# A minibinder on a Lon N-terminal domain protein

The starting design was a 71-residue minibinder that laid its β-strands across helices, loops and a strand of its target, a Lon N-terminal domain-containing protein from Alteromonadales.

Target sequence: MNKSIIKLPLFPLDIFLLPDGVTRLRIFEARYLKLVSLAITSGFIITSNNASSHNDGNAIREKKWGSWVDIINFDQGKDGILEIDVKCRSLVEIIDIDDSQHQQINSNQAPLQFVNVKAITHWAQDNPTESANQLLRSLQTLFNGQLLLQHLYNNKVVNNSHWVVARWLELLPIPFEIKKSFIFKHNYHEAKTLVNSIIFKDIH

Starting binder sequence: MAKKLDSVSFPFVLDDGRTRTLLKELYQDDEGNFSIRVYFFDENGNVIYAYEQLLSESDSVSFMGKTYRRR

Backbone model:
């Protein structure tokens, strides 16, 4: 499948967010208020600024990737700060930073950055004869104890093994260098194996 | 010396009734750098796994729907 290159605004943030993952952001900087206004229809890109500082030892460390997110909810905190909920539509490869609009106003703040991106396939449809029912049930008990997660996911853990494993991978204490290895289309089973090994690990 | 700014605990239950707990703690050092310490505990409070993720240099970080600004 050929993917076109698109230009989207960039929000630097150190989170690991896979497709269908949801998170809440608080928006207070002028450039990111502008980002929100521009991103209403086509979304924006979240990426970590610090990927290169971790010696990952693989050939892809020089290539940047990110989460292409849509704004799915707007709210205002009690302090008047804009809050948005964003849902990851897909992962992207970041081709370059587009500096053509680098200075829109003469201000004290860094300008809003844009990136040219290409959508990438994440966990292509394998034959999903395996179930993740234990992981799903445990995840539901985790969500039941967390009001923010209940709000973000509308009180619903999805009965889909890819979805469940992705949510666990986002939550678990896995080094970022290992987490980022699971952005590729054919490694769902490796991710599930890792998540199972952590969740069900016993101390010996 | 790093200072803990916030924490959140995620208890959950396995099919056999055992309780596991994921704990995430937000820290900021004296230079303003943020990190997340993550702990995974068994039902008796023993540490199964622990990890610290250093976050990239930025003016702020989001943690469980809150914003912390670099100082």
């Amino acid at each position: 499948m050929n993917k076109s290159i698109i230009k989207l605004p960039l929000f630097p943030l150190d989170i690991f967010l896979l497709p269908d993952g949801v998170t809440r952001l608080r928006i207070f900087e002028a450039r990111y208020l502008k980002l929100v206004s521009l991103a209403i229809t086509s979304g924006f890109i979240i990426t970590s600024n610090n990927a290169s500082s971790h010696n990952d030892g693989n050939a892809i460390r020089e290539k940047k990737w990110g989460s292409w997110v849509d704004i799915i909810n707007f709210d205002q905190g009690k302090d008047g700060i804009l809050e948005i909920d964003v849902k990851c539509r897909s992962l992207v490869e970041i081709i370059d930073i587009d500096d053509s609009q680098h200075q829109q106003i003469n201000s004290n703040q860094a300008p809003l950055q844009f990136v040219n991106v290409k959508a990438i396939t994440h966990w292509a449809q394998d034959n999903p004869t395996e179930s993740a029912n234990q992981l799903l049930r445990s995840l539901q008990t985790l969500f039941n104890g967390q009001l923010l997660l209940q709000h973000l996911y509308n009180n619903k853990v999805v009965n889909n093994s890819h979805w469940v494993v992705a949510r666990w991978l986002e939550l678990l204490p896995i080094p970022f260098e290992i987490k980022k290895s699971f952005i590729f289309k054919h490694n769902y089973h490796e991710a599930k194996t890792l998540v199972n090994s952590i969740i069900f690990k016993d101390i010996h | 010396m790093a200072k803990k700014l916030d924490s959140v605990s995620f208890p959950f239950v396995l099919d056999d009734g055992r309780t596991r707990t994921l704990l995430k703690e937000l820290y900021q050092d004296d230079e303003g750098n943020f990190s997340i310490r993550v702990y995974f505990f068994d039902e008796n409070g023993n540490v199964i796994y622990a990890y610290e993720q250093l976050l990239s240099e930025s003016d702020s970080v989001s943690f469980m729907g809150k914003t912390y600004r670099r100082r």

The binder's first strand made backbone hydrogen bonds to target S138, T141 and Q146. Side chains from its first four strands covered a largely nonpolar surface that included target L142, W168, L171, P173 and I199, while binder R18 and R20 paired with target D202. Strands 5 and 6 rested on target F28.

All structures were predicted, and every change in binding reflects a model's assessment of them rather than a measurement. Each design was compared with its parent sequence, the best one up to that point.

## 1. D15L, L22Y and L55K

Binder D15, in a loop, touched target Q134 and formed a salt bridge with R137. On strand 2, L22 lay against target L171 and P173, while loop residue L55 grazed target D14. Computed binding fell sharply, and the edits were dropped. The model could not place this binder reliably, so no contacts were available to explain the loss.

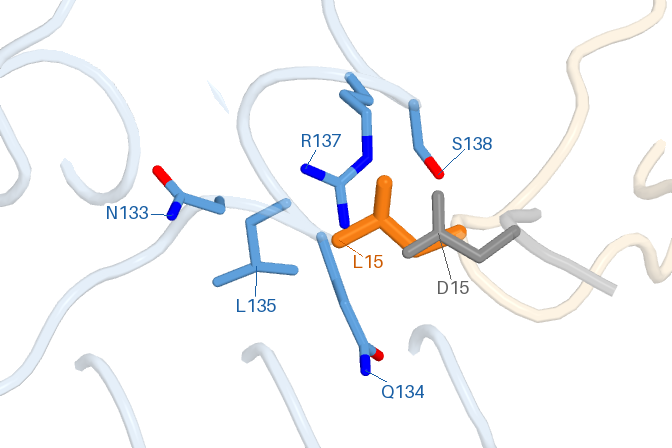
D15L overlaid on the parent's pose near target Q134 and R137, with the old side chain gray, the new one orange and target residues blue. Here and below, any dashes link polar atoms that lie close in one sampled model; only those that persist from model to model count as bonds in the text.

## 2. N46I, Y51F and K66R

On strand 4, Y51 rested on target P175. Binder N46 and K66 only brushed target I203 and R26, respectively. The design scored level with the parent sequence, which was retained. F51 spread across target P173, I174 and P175, but binder R20 lost its salt bridge and binder I48 left target I203. Gains and losses may have cancelled.

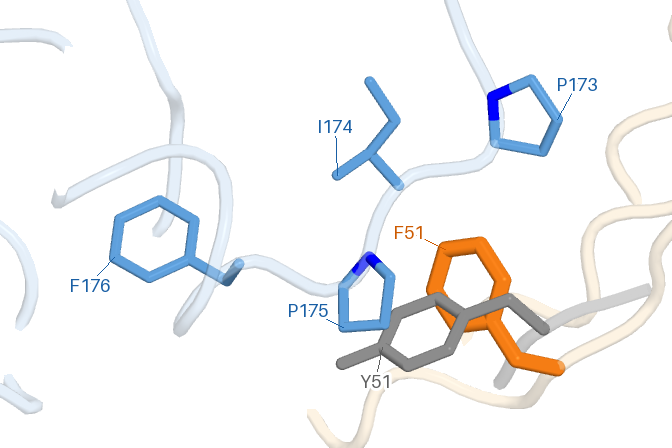
Y51F beside target P173, I174, P175 and F176.

## 3. F40H, E57D and R69K

F40, on strand 3, sat against target I198 and I199. Binder E57 skimmed target N49, and binder R69 lay on target F28. This design came out far behind in the prediction. H40 still touched I199 and hydrogen-bonded to the I198 backbone, and K69 stayed on F28, although binder M64 lost target L148. A polar ring on a nonpolar patch was a plausible cause, but that edit was not isolated.

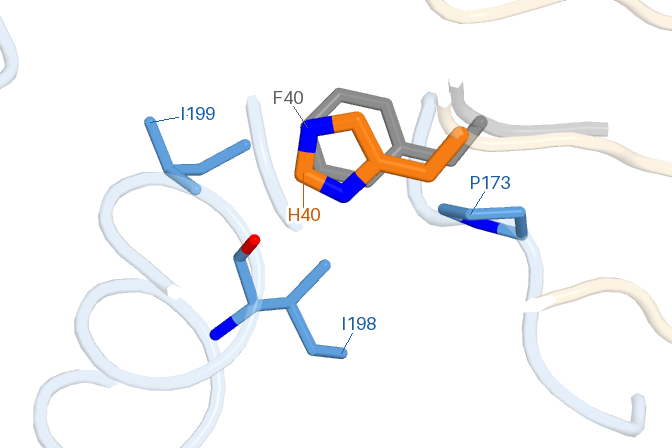
F40H with target P173, I198 and I199.

## 4. D15N, V38I and M64S

These edits replaced the binder's partner for target R137, a strand 3 valine on target P173, and a loop methionine on target L148. The result scored below the parent sequence. N15 kept target Q134 but no longer reached R137, I38 remained on P173, and S64 made no lasting contact. Either lost contact, or the added bulk at position 38, could have been responsible.

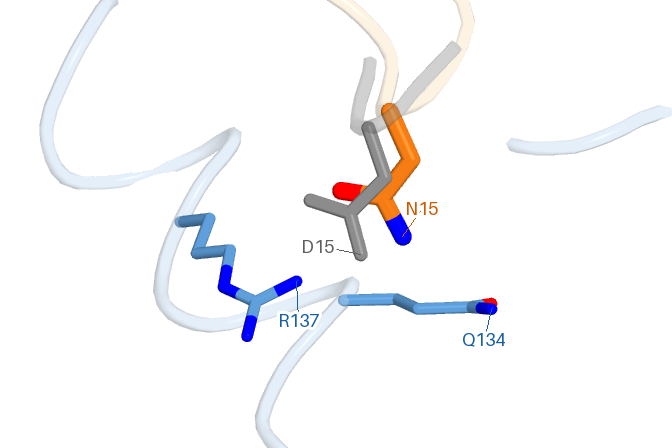
D15N next to target Q134 and R137.

## 5. F12T, D15S and F40E

F12, on strand 1, nestled among target L142, W168 and I199. Binder F40 covered target I198 and I199, and binder D15 paired with target R137. Computed binding went down steeply. The binder shifted, losing strand 1 hydrogen bonds to target S138 and Q146. T12 reached only I199, S15 left R137, and E40 found a salt bridge with target K201. That ion pair probably could not repay the loss of two aromatic rings from a hydrophobic surface.

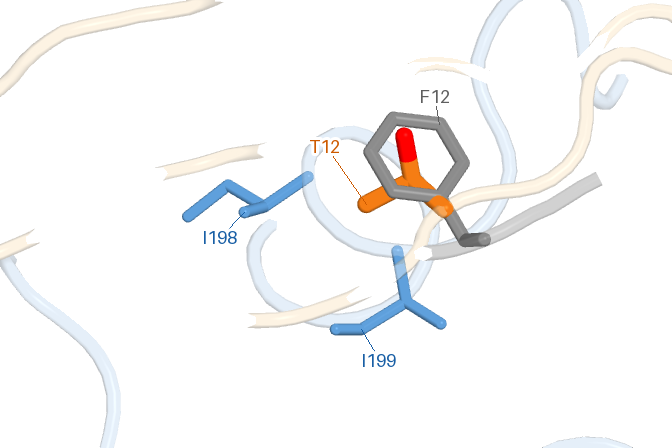
F12T near target I198 and I199, with the parent binder overlaid on the new pose.

## 6. S56H

Binder S56, in a loop, hydrogen-bonded to target D14 through both backbone and side chain. Predicted binding was essentially unchanged, and the edit was not kept. H56 merely grazed target N50, but new hydrogen bonds joined binder E57 to target N49 and binder T67 to target R26. These may have compensated for the serine's bonds.

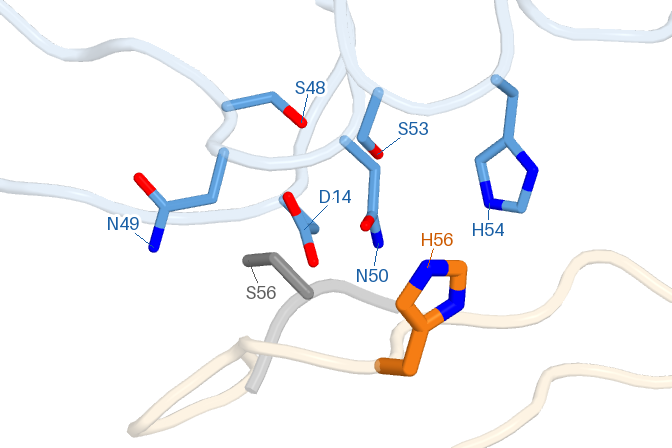
S56H among target D14, N49 and N50.

## 7. Y49A

Y49, on strand 4, leaned on target P173. The alanine design came out ahead in the prediction and became the parent sequence. A49 hardly reached the proline, but binder F40 now met it. Binder F12 gained contact with target S138 and binder L54 bonded to target N50, while binder K24 lost its bond to target L171. The tyrosine may have acted as a wedge that kept its neighbours from settling.

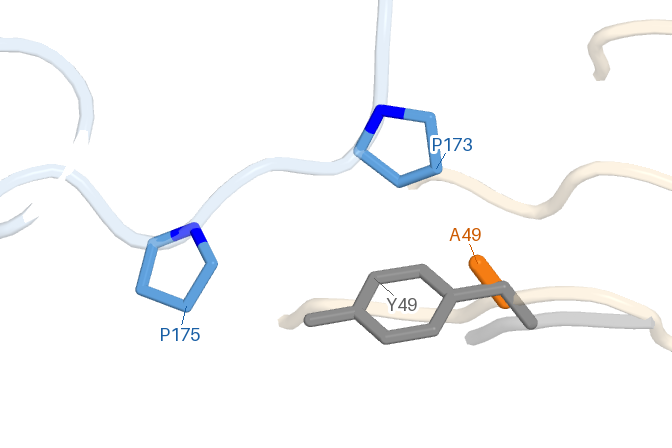
Y49A beside target P173 and P175.

## 8. V8Q, F10L and F12H

All three edits fell on strand 1. V8 lightly touched target Q146, F10 lay on target L142, Q146 and L149, and F12 contacted target S138, L142, W168 and I199. The design was far inferior by the score. Q8 hydrogen-bonded to Q146, but L10 lost L149, H12 lost W168 and I199, and the strand's backbone bonds to S138 and Q146 disappeared. The likeliest explanation was that histidine suited the hydrophobic site poorly, though the other edits may have contributed.

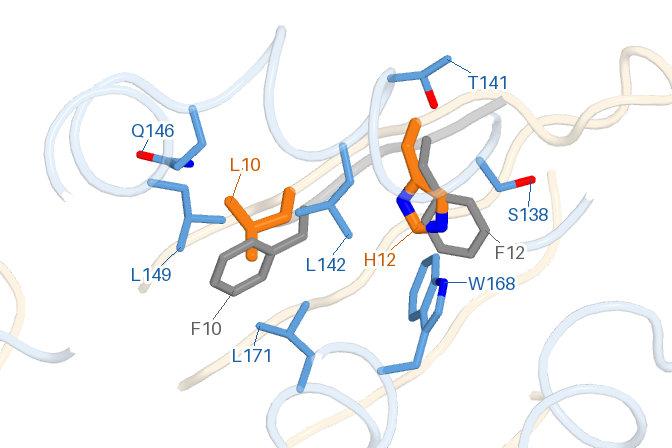
F12H and F10L with target T141, L142, Q146, L149 and W168.

## 9. V38S

V38 faced target P173 from strand 3. With serine there, computed binding went up, and the edit was carried forward with Y49A. S38 still touched the proline, and binder K24 regained its hydrogen bond to the backbone of target L171. As at position 49, a smaller side chain seemed to let this target loop fit more comfortably.

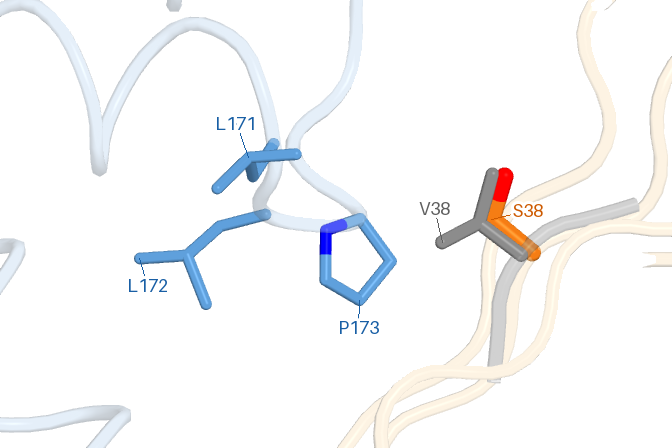
V38S against target L171, L172 and P173.

## 10. D42E, E43Q and A50M

In a binder loop, D42 brushed target I203 and E43 sat near the similarly charged target D202. A50, on strand 4, just reached target P173. Together the edits were expected to reduce affinity, and they were discarded. E42 remained marginal, and neither Q43 nor M50 held a contact. Removing a charge repulsion might have been helpful, so the contacts did not explain this result.

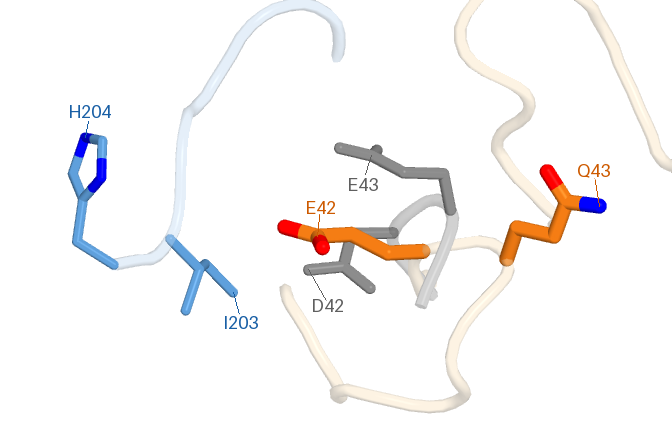
D42E and E43Q near target I203 and H204.

## 11. F10M, V47E and S62N

Binder F10 lay on target L142, Q146 and L149, loop residue V47 skimmed target I203, and S62 on strand 5 had no regular partner. The design scored above the parent sequence and replaced it, bringing all three edits along. M10 kept L142 and Q146, and E47 stayed peripheral. N62 now touched target L13 and hydrogen-bonded to the backbone of target R24. The longer reach of its amide offered a reasonable explanation, although no edit was tested alone.

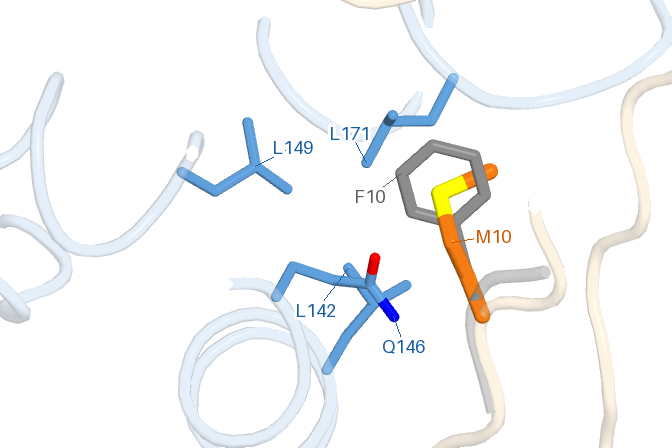
F10M with target L142, Q146, L149 and L171.

## 12. F40L, N46R and D59S

Binder F40 spanned target P173, I198 and I199. In the binder's loops, N46 grazed target I203 and D59 lay near the negative charge of target E29. The prediction was about even, so the parent sequence stood. L40 held P173 and I198, R46 rested on I203, and S59 removed the charge repulsion. Leucine apparently preserved enough nonpolar contact, perhaps with help from the other edits.

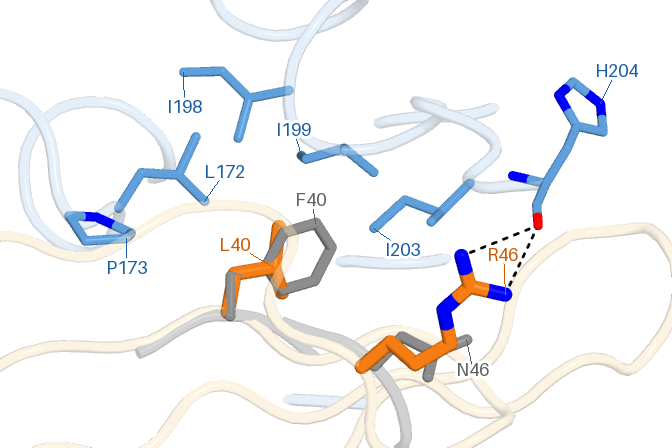
F40L and N46R beside target P173, I198, I199 and I203.

## 13. L14Y, R20M and A50K

L14, on strand 1, rested on target F200. On strand 2, R20 hydrogen-bonded to the backbone of target I199 and K201 and paired with D202. Binder A50 had only glancing contact with target P173. The design fell far behind in the prediction, and no dependable binding mode emerged. Crowding by the tyrosine and loss of the arginine's bonds were both possible causes, but neither could be confirmed.

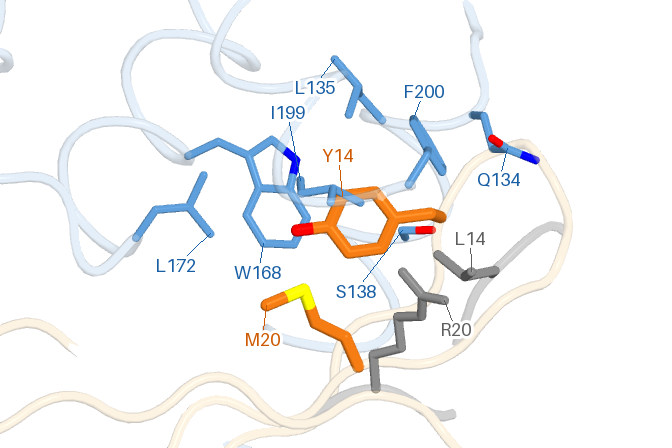
L14Y and R20M overlaid on the parent's pose near target W168, I199 and F200.

## 14. S56Y

In this parent sequence, binder S56 hydrogen-bonded to target D14 and N49. Computed binding hardly moved, and serine was retained. Y56 made no persistent contact, while binder T67 gained a bond to the backbone of target R26, as it had with S56H. The two substitutions suggested that the serine's hydrogen bonds were replaceable.

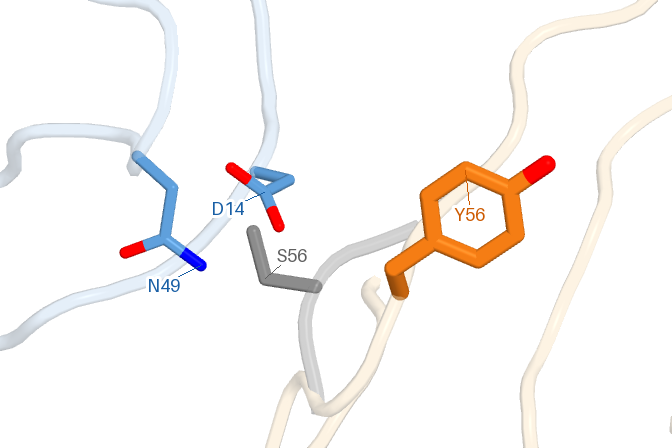
S56Y with target D14 and N49.

## 15. R20F

This edit removed only the strand 2 arginine that engaged target I199, K201 and D202. The design was inferior by the score. F20 scarcely reached I199, binder F12 lost that residue, and binder R18 lost its own salt bridge to D202. A phenyl ring offers neither positive charge nor hydrogen-bond donors, which probably loosened the hold on the target's C-terminal segment.

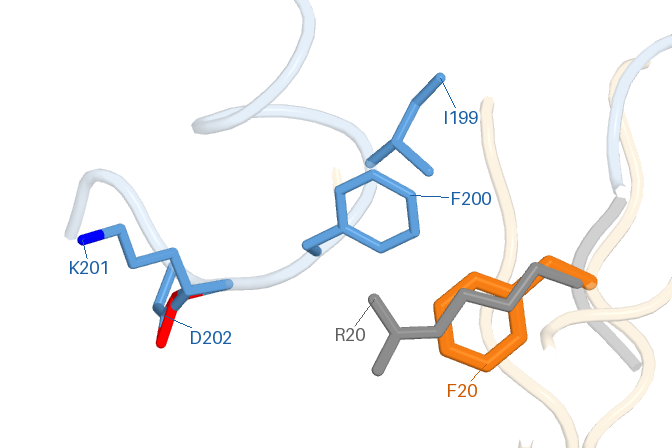
R20F alongside target I199, F200, K201 and D202.

## 16. L22D

L22, on strand 2, lay against target L171 and L172. Aspartate was expected to reduce affinity greatly. D22 made only faint contact with the two leucines, binder F12 lost target I199, and binder R20 lost its salt bridge. The likely cost was stripping water from a carboxylate in a nonpolar site, along with losing the leucine's packing.

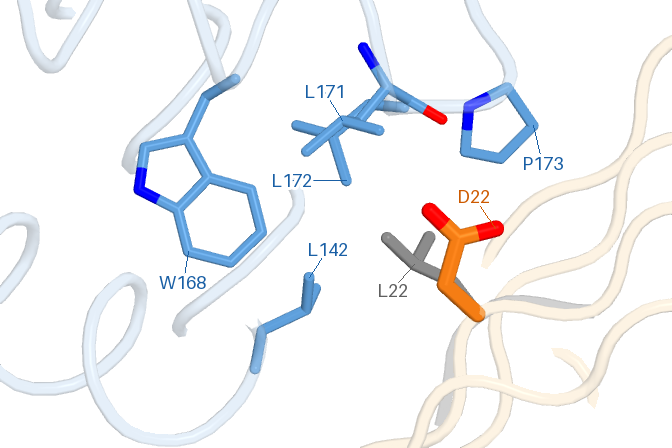
L22D among target W168, L171, L172 and P173.

## 17. D15T

Binder D15 still touched target Q134 and formed its salt bridge with R137. Threonine scored about the same and was not adopted. T15 lay against both residues without an ion pair. The charge therefore appeared dispensable when contact was maintained, a caution against blaming the salt bridge alone for designs 1, 4 and 5.

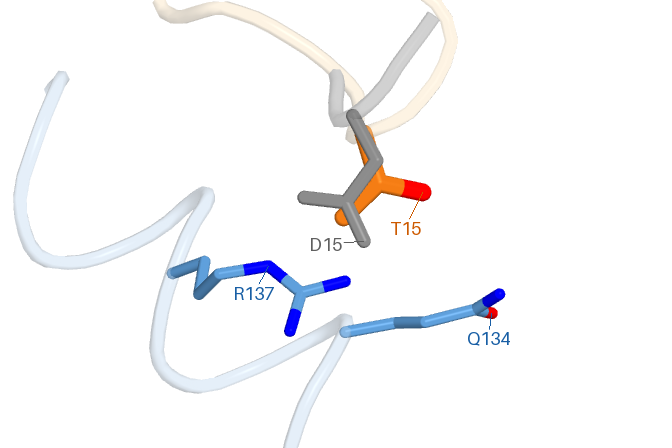
D15T next to target Q134 and R137.

## The highest-ranked design

Design 11 ranked best overall, far above the start in predicted binding. It carried F10M, V38S, V47E, Y49A and S62N.

Final binder sequence: MAKKLDSVSMPFVLDDGRTRTLLKELYQDDEGNFSIRSYFFDENGNEIAAYEQLLSESDSVNFMGKTYRRR

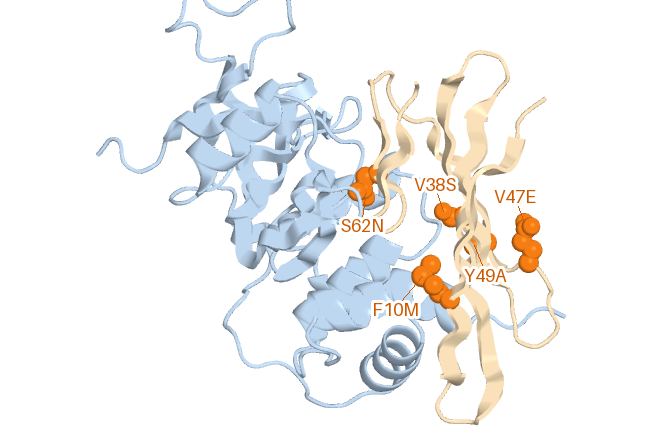
The whole final complex, with the target pale blue, the binder pale orange and side chains that differ from the start as orange spheres.

## What this target wants from a binder

The predictions favored a hydrophobic centre: phenylalanine at binder position 12 against target L142, W168 and I199, leucine at 22 against target L171 and L172, and phenylalanine or possibly leucine at 40 against target P173 and I198. Every design with a polar or charged replacement at these positions scored far lower, although only L22D was tested alone.

Around that centre, they favored arginine at binder position 20 for target D202 and the nearby backbone, and small side chains at 38 and 49 facing target P173. The best design also kept the backbone hydrogen bonds of strand 1 and binder L14 on target F200. Methionine at 10, glutamate at 47 and asparagine at 62 were favored as a group, while binder loop positions 15 and 56 tolerated the single edits tried.

By these predictions, the things to avoid were polar groups in the hydrophobic centre, loss of the arginine at 20, and excess bulk against the target's P173 loop.